Scientist: The target is a gamma-glutamylcyclotransferase AIG2-like domain-containing protein from Hyphomicrobiales.

Its sequence is: MKQHFLYFAYGSNMDLAQMQARCTGAEVVGIGVLADHVLCFPRHSVTRDCGVASISPRPGGKTLGVVYRLSAENIARLDAYEDFVVDRAAELNSYNRVEIEVLVDGRPHLVQTYIAVAHDGAHRPNAAYLRHLRDGASMHRFPEEYLTQLQDWT

The starting minibinder is: MSSEALDLIAEAERLHQRVLDRSGRLPEEAGDSEGLLAAFIEQFSLARQAVVAYNRIIRSPEASEAQKERAREGRASVYALAPDLPPGDDI

Predicted starting complex, target first:
């Protein structure tokens, strides 16, 4: 039996339709809670023409996301989408895949997630991108206070 | 012209050439369904890397408008070689 990987999506991959298109057969495990981190937008996407999501450490902060179960083939596809190349110097990637601990239903899990390589300067998400994040979070019934926080980025 | 822009162009052209080289080899290297999938994912990764490299030129304040237009043309050529590569260049 092939090994499965857990993946924590805090950005546009919370949209199940997008995630299924990128990683056919991805299974939703539940809402992940990442302690001591906040959502941030440290890099620019040419395609989206806006700042796009990452996470950064922040004592007392909290980031929510969707936890998926993925095959090895799907994690390899996701690496390619995120421009993470195994054995390439970390600063040359667009995002770096790391292992981190999240809670799902109050229980700890080691999951894979992606952290942006920051661009210089200030970057901001746009309304369309934020709507995409909020719609994804709402689809999975994230807590109301978190949905309100996503609105406050406008 | 800055040396930063020239370095970005050289890297994008290097990656684009690797996409072209790999496009000619995929049928010859695939032996079974797992090997075919692995070869496809590797080609997809190279195409994504080439797109990202062209996007760096397009974003660069050091690149001329002529250089940026050539980068957009190069990016379009990569997409033509990798029609399964969706638009979107990050999370």
């Amino acid at each position: 039996m092939k090994q499965h990987f857990l993946y924590f999506a805090y950005g546009s991959n919370m949209d199940l339709a997008q995630m299924q298109a990128r990683c056919t057969g991805a299974e939703v495990v539940g809402i992940g809670v990442l302690a001591d981190h906040v959502l941030c937008f440290p890099r620019h996407s040419v395609t989206r023409d806006c700042g796009v999501a990452s996470i950064s450490p922040r004592p007392g902060g909290k980031t929510l996301g969707v936890v998926y179960r993925l095959s090895a083939e799907n994690i390899a596809r996701l690496d390619a989408y995120e421009d993470f190349v195994v054995d390439r110097a970390a600063e040359l990637n667009s995002y770096n895949r790391v292992e981190i601990e999240v809670l799902v239903d109050g229980r700890p899990h080691l999951v894979q997630t992606y952290i942006a390589v920051a661009h210089d300067g200030a970057h901001r998400p746009n309304a369309a991108y934020l709507r995409h994040l909020r719609d994804g979070a709402s689809m999975h019934r994230f807590p109301e206070e978190y949905l309100t926080q996503l609105q406050d980025w406008t | 012209m800055s040396s930063e822009a020239l370095d970005l162009i050289a890297e994008a052209e290097r990656l684009h050439q690797r996409v072209l080289d790999r496009s000619g080899r995929l049928p010859e290297e695939a032996g079974d369904s797992e090997g075919l999938l692995a070869a496809f994912i590797e080609q997809f990764s190279l195409a994504r890397q080439a797109v990202v490299a062209y996007n760096r030129i397009i974003r660069s304040p050091e690149a001329s408008e002529a250089q940026k237009e050539r980068a957009r043309e190069g990016r379009a050529s990569v997409y033509a070689l990798a029609p399964d590569l969706p638009p979107g260049d990050d999370i």

Every structure and binding effect here is computed rather than measured.

In binder helix 2, V52 rests against target D83, while R59 contacts target H44 and V46 and hydrogen-bonds to H119. Is V52D/R59S predicted to mature affinity?

Colleague: No, it erodes predicted affinity severely, leaving no reliable binding arrangement. Aspartate probably repels target D83, while serine is likely too short to replace arginine's contacts.

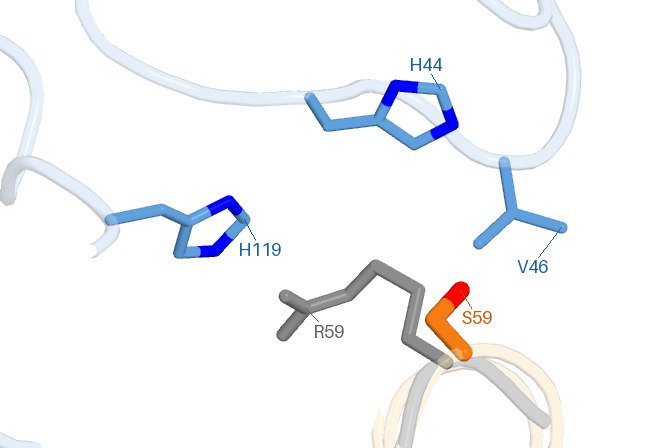
Binder R59S overlaid on the earlier pose near target H44, V46 and H119, with the old side chain gray, the new one orange and target residues blue. Throughout, dashed lines are the polar contacts of just the one model drawn; a bond that most other predictions lack is treated as absent in the text.

Scientist: Binder I41 and F44 cover target A76, R77, A80 and Y81, and D90 in the binder's tail forms a salt bridge with target R48. Would I41K/F44K/R59N/D90E strengthen modelled binding?

Colleague: No, it would weaken greatly, and the binder cannot be placed with confidence. Burying lysines where hydrophobic side chains sat is a plausible cause, though the other mutations may contribute.

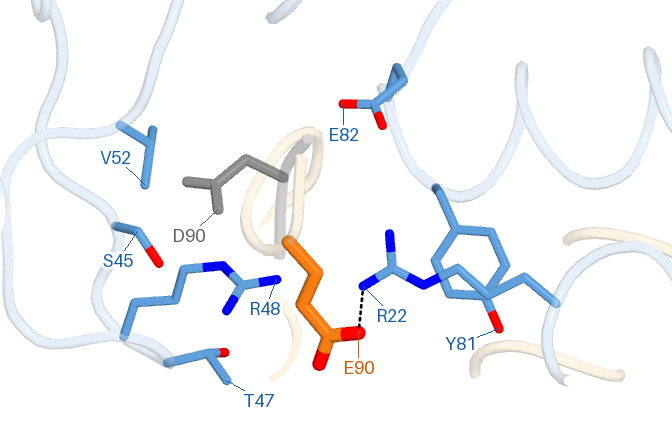
Binder D90E near target S45, R48 and V52.

Scientist: Binder N55 touches target V46. The terminal I91 nestles against target Y10, E82 and Y95, its backbone bonding to S12. Is N55Y/R59S/I91S predicted to be less sticky?

Colleague: Yes, less sticky in the prediction. The binder shifts: Y55 still meets target V46 and S91 hydrogen-bonds to target Y7 and E82, but S59 has no lasting partner. Losing the arginine and isoleucine contacts may outweigh the new bonds.

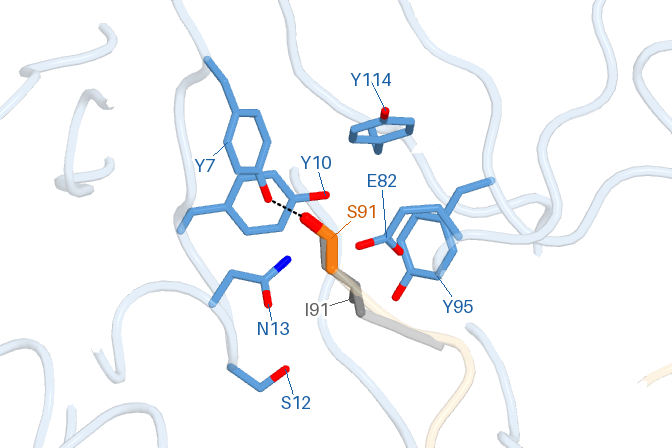
Binder I91S among target Y7, Y10, E82 and Y95.

Scientist: Binder R56 hydrogen-bonds to the backbone of target L92, further along helix 2 than the nonpolar contacts of I41, F44 and V52. Does I41S/F44R/V52S/R56S lose predicted affinity?

Colleague: Yes, a great deal, and no dependable complex emerges. Making this helix face polar probably removes much of the benefit of burying it away from water.

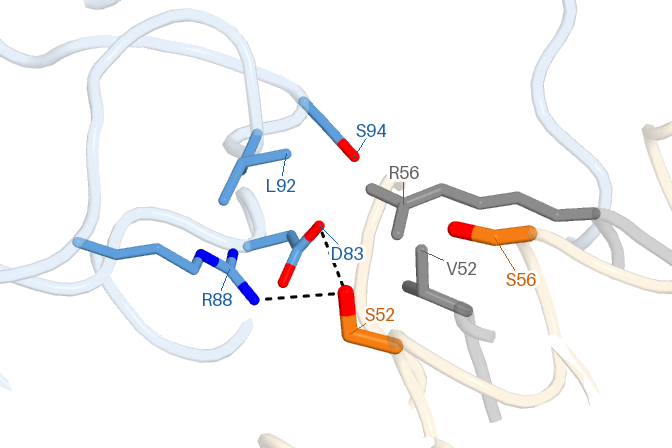
Binder V52S/R56S near target D83, R88, L92 and S94.

Scientist: Binder S45 grazes target A80 and V85, and binder D89 hydrogen-bonds to target S45 and the V46 backbone. Would S45E/N55E/D89E/I91V count as affinity-maturing in the model?

Colleague: No, computed affinity falls sharply, and the placement is uncertain. Added negative charge may suit the nonpolar target A80, V85 and V46 poorly, but no mutation is isolated.

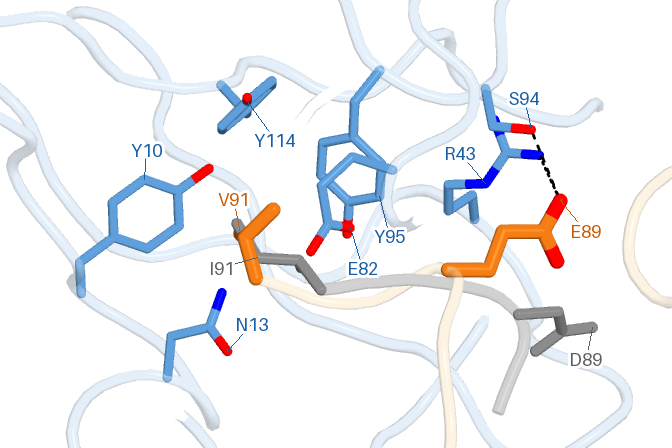
Binder D89E/I91V with target Y10, R43, E82 and Y95.

Scientist: Binder I41 leans on target A76 and R77, while G88 in the tail brushes target T47. Would I41V/G88T be expected to bind more strongly?

Colleague: No, it is expected to weaken. Binder V41 keeps target A76 but loses R77, and binder T88 still only brushes target T47. Binder R59 also slips off target V46. Valine, one carbon smaller, may fill the space less well.

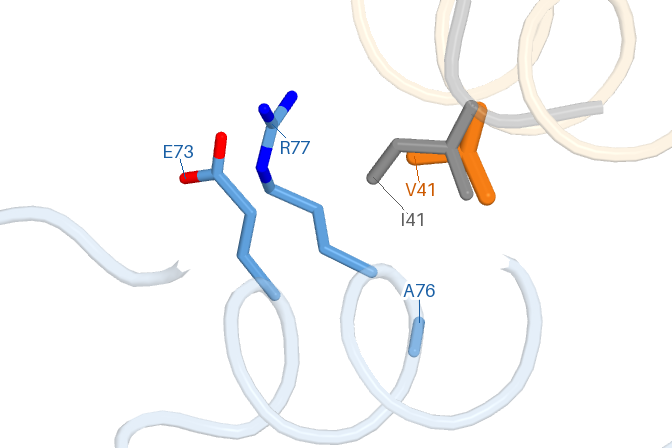
Binder I41V beside target E73, A76 and R77.

Scientist: Binder Q49, midway along helix 2, contacts target V85 and hydrogen-bonds to R88. With Q49V/R59S/I91A, does the modelled binder become less sticky?

Colleague: Yes, far less, with no trustworthy arrangement predicted. All three side chains shrink, which plausibly loosens the helix and tail together.

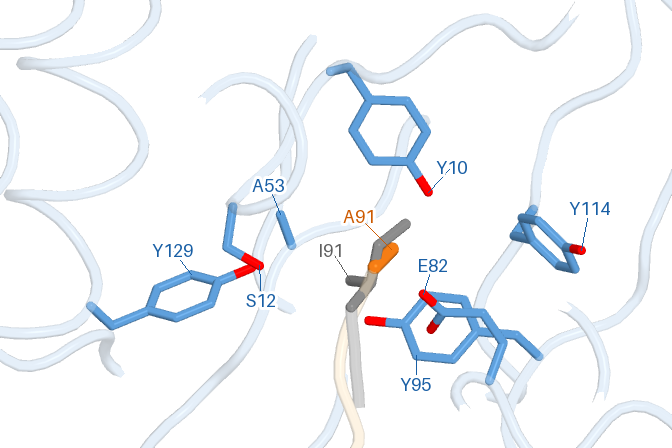
Binder I91A among target Y10, S12, E82 and Y95.

Scientist: Back to binder V52, next to target D83, and binder R59, next to target H44, V46 and H119. Does V52R/R59S lose computed affinity?

Colleague: Yes, it does, so the starting design remains the current lead. Binder R52 forms a salt bridge with target D83 and a hydrogen bond with S94, but binder S59 only skims target V46, and other helix contacts go. The loss is smaller than with V52D/R59S, suggesting that this acidic spot prefers a positive neighbor to a negative one.

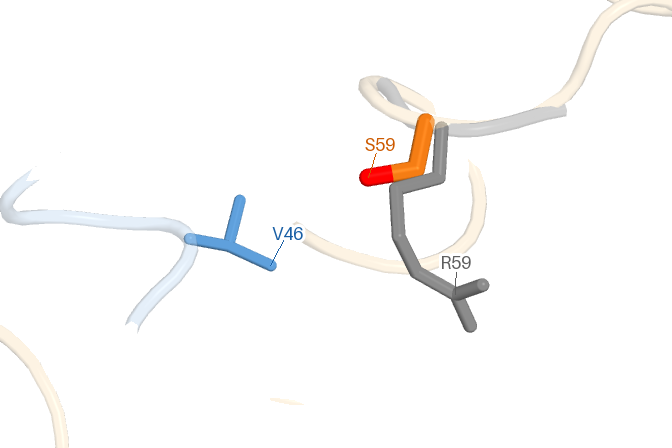
Binder R59S near target V46, with the old binder overlaid on the new pose.

Scientist: Binder F40 in helix 2 has no stable partner, N55 touches target V46, and binder D89 bonds to target S45 and V46. Is F40W/N55Y/D89G predicted to mature affinity?

Colleague: Yes, predicted affinity improves, and this becomes the current lead. In a shifted pose, binder W40 lies against target R77, A80 and Y81, and binder Y55 meets target T47. Binder G89 gives up aspartate's bonds and lightly touches target T47 and R48. The larger tryptophan ring probably extends the buried patch, while glycine may let the tail resettle; their shares cannot be separated.

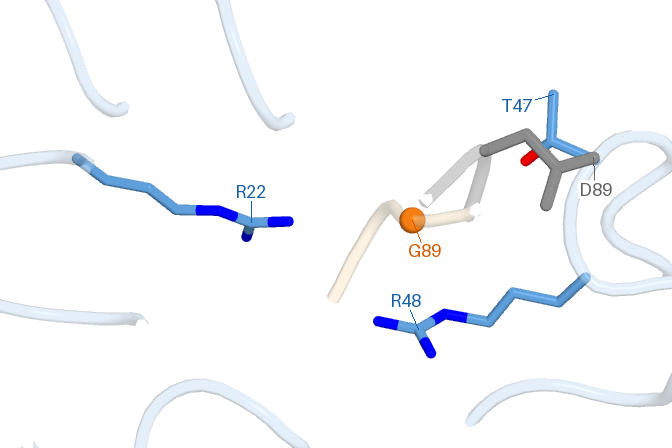
Binder D89G near target R22, T47 and R48, with the old binder overlaid on the new pose.

Scientist: Binder R59 now bonds to the backbone of target V46 and T47 and pairs with target D49, while binder D90 hydrogen-bonds to target S45. Would R59Y/D90V strengthen predicted binding?

Colleague: No, it would stay about the same, so the current lead stands. Binder Y59 rests on target D49, the V90 backbone bonds to target T47, and binder V52 gains target V46. These contacts may offset the lost ones.

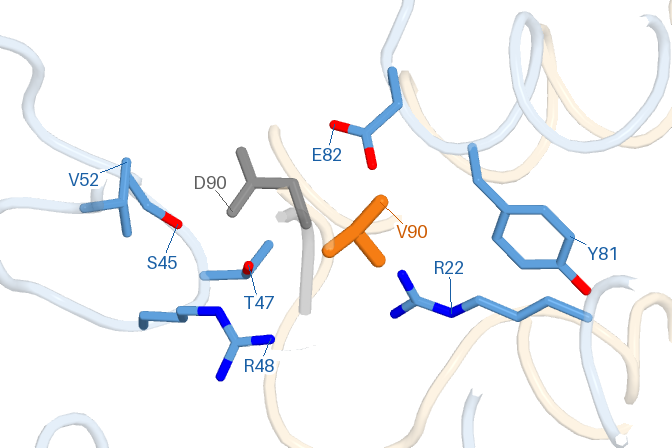
Binder D90V near target S45, T47 and R48.

Scientist: Binder I41 now only grazes target A76 and A80, binder I57 has no steady partner, and G88 brushes target T47 and R48. Is I41S/I57S/R59S/G88D expected to be less sticky?

Colleague: Yes, less sticky in the model. The backbone of binder D88 bonds to target T47 and binder S41 skims target A80, but neither other serine engages. Losing arginine's network may matter, as may poorer packing within the binder without the isoleucines.

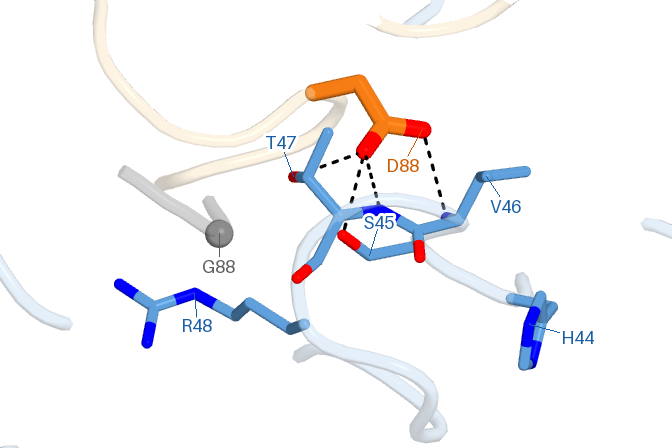
Binder G88D near target V46, T47 and R48, with the old binder overlaid on the new pose.

Scientist: Binder L37 lies against target E73 and R77, the backbone of D84 in binder helix 4 bonds to target Y81, and binder I91 currently has no stable contact. Does L37Y/D84A/I91L lose predicted affinity?

Colleague: Yes, the predicted loss is large, with no convincing placement. Tyrosine may be too bulky at position 37, but there are no reliable contacts to confirm that.

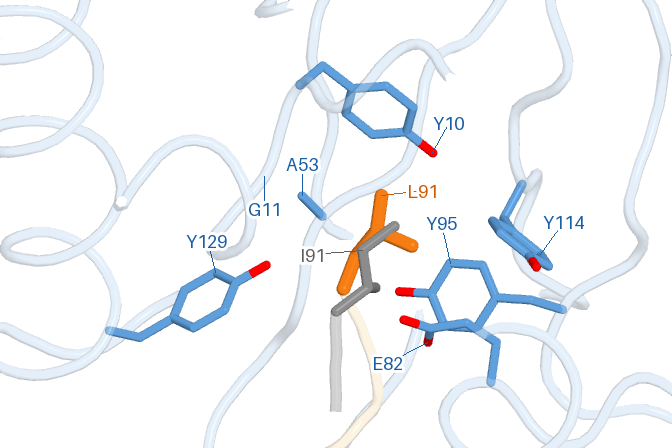
Binder I91L with target Y10, E82, Y95 and Y129.

Scientist: Binder W40 spans target R77, A80 and Y81, and binder D90 bonds to target S45. Would W40L/D90R/I91W mature computed affinity?

Colleague: No, it erodes it. Binder L40 loses those contacts, and L37 lets go of target R77. The binder's R90 backbone reaches target R22 and its W91 meets target T47, apparently without compensating. This fits a need for a broad ring at position 40, though the tail changes too.

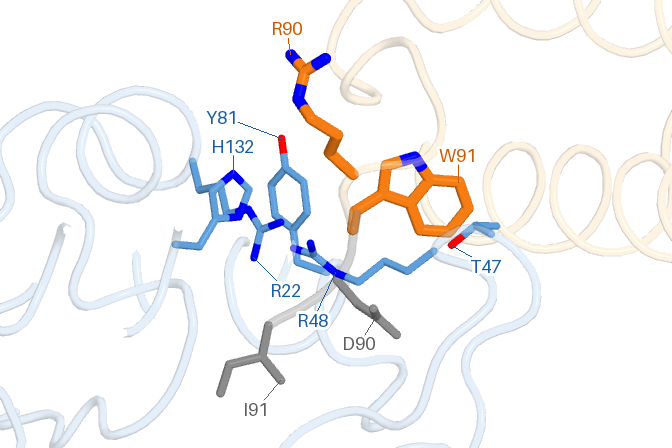
Binder D90R/I91W near target R22, T47 and R48, with the old binder overlaid on the new pose.

Scientist: Binder Y55 sits on target T47, and binder R59 holds the same loop at target V46, T47 and D49. Would Y55D/R59S make modelled binding stronger?

Colleague: No, much weaker. Binder D55 touches target V46 and hydrogen-bonds to T47, while binder S59 disengages. Giving up both a ring and a salt bridge, and adding negative charge near a loop carrying target D49, probably costs more than that bond returns.

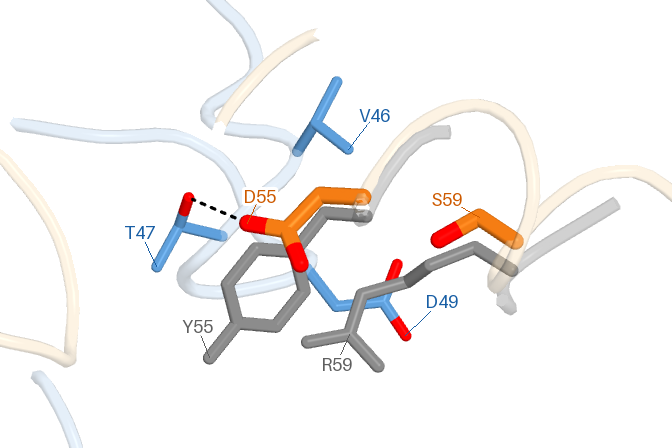
Binder Y55D/R59S beside target V46, T47 and D49.

Scientist: Neither P27 in binder helix 1 nor P87 in helix 4 touches the target consistently. Is P27S/P87D predicted to be less sticky?

Colleague: No, it is predicted to be stickier and becomes the current lead. Binder S27 remains unengaged and D87 only grazes target T47, so their contacts don't explain the gain. Removing rigid prolines might let the backbone settle more favorably.

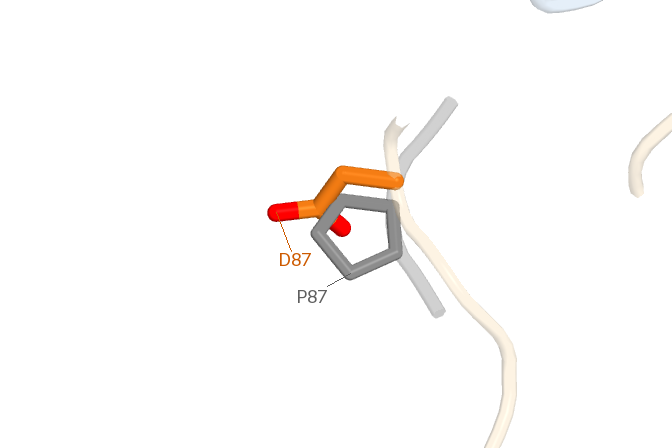
Binder P87D, with no target residue near enough to draw.

Scientist: In this lead, binder S33 has no steady partner, R56 touches target V46, and binder P86 touches target Y81. Binder I91 again sits against target Y10, E82 and Y95 and bonds to S12. Does S33P/R56A/P86K/I91S lose predicted affinity?

Colleague: No, it gains predicted affinity and becomes the current lead. Binder P33, A56 and K86 make no lasting contacts. Binder S91 bonds through its backbone to target S12, E82 and Y129, adds a side-chain bond to E82, and touches Y95. Binder Y55 gains a bond to target H44, while binder R59 loses its bonds to the target backbone.

A small polar terminus may fit this pocket well. However, I91S also appears in the less favorable N55Y/R59S/I91S, so any benefit may depend on its companions.

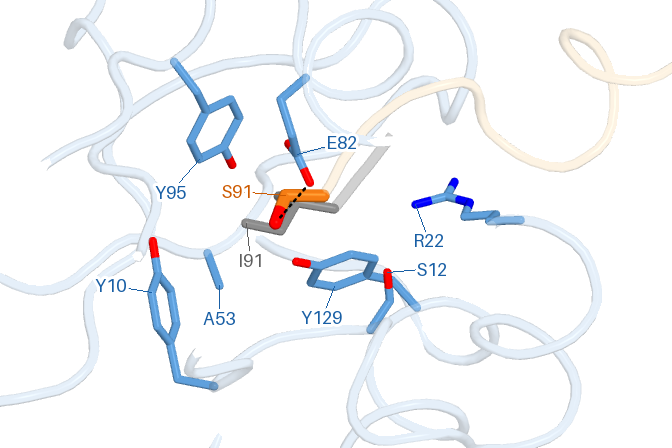
Binder I91S among target S12, E82, Y95 and Y129.

Scientist: Binder F44 presses against target A80 and Y81, while binder D84 now just skims target R77 and Y81. Is F44L/D84Y expected to mature affinity?

Colleague: No, expected affinity drops, and the current lead stays. Binder L44 keeps both partners and Y84 meets target Y81, but binder W40 loses target A80, and binder G89 loses its backbone bond to target T47. The smaller leucine may support the neighboring tryptophan less well, or tyrosine may displace the tail.

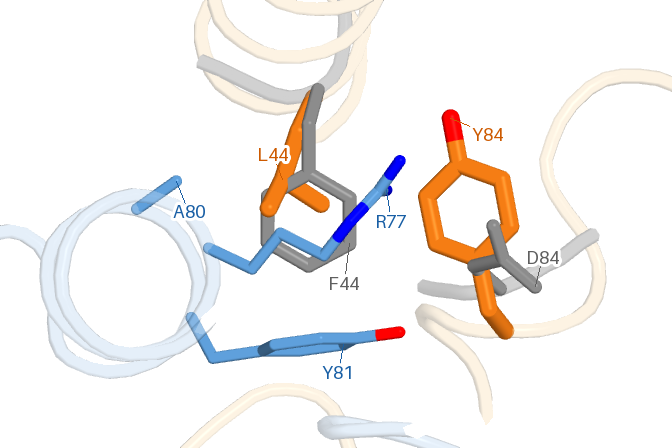
Binder F44L/D84Y beside target R77, A80 and Y81.

Scientist: Which design comes out best overall?

Colleague: The one combining F40W/N55Y/D89G, P27S/P87D and S33P/R56A/P86K/I91S. It has a confidently modelled interface and is predicted to bind far better than the start.

Its sequence is: MSSEALDLIAEAERLHQRVLDRSGRLSEEAGDPEGLLAAWIEQFSLARQAVVAYYAIIRSPEASEAQKERAREGRASVYALAPDLKDGGDS

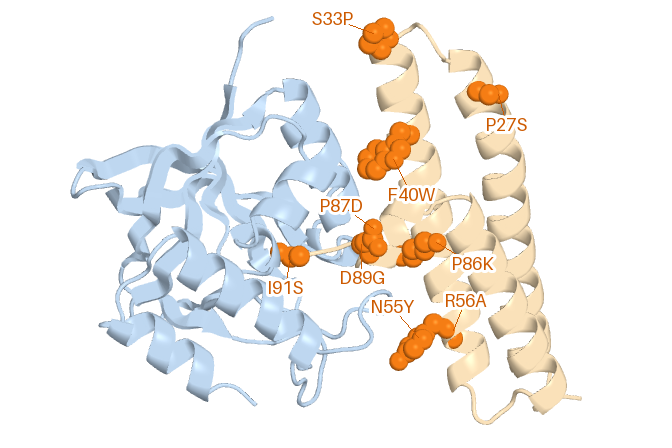
The final complex, with the target pale blue, the binder pale orange and side chains that differ from the start as orange spheres.

Scientist: What does this target want from a binder?

Colleague: The predictions favor a hydrophobic helix face over target E73, A76, R77, A80 and Y81. The binder supplies aliphatic L37 and I41 and large aromatic rings at W40 and F44. Further along, binder R48 donates hydrogen bonds to the backbone of target A80 and Y81. Binder V52 and Y55 cover target V46, with the tyrosine also bonding to target H44.

They also favor a tail that offers its backbone for hydrogen bonds. Binder G88 and G89 reach target R22 and T47, the binder's acidic D90 pairs with target R48, and its small, polar S91 sits among target S12, E82, Y95 and Y129.

Because the mutations come in groups, single-position preferences are inferences, and binder R59 and D90 can be replaced together with little predicted change. The predictions argue against shrinking or charging the hydrophobic patch at binder positions 40, 41 and 44, placing acids at 52 or 55, and cutting position 59 down to a short polar side chain.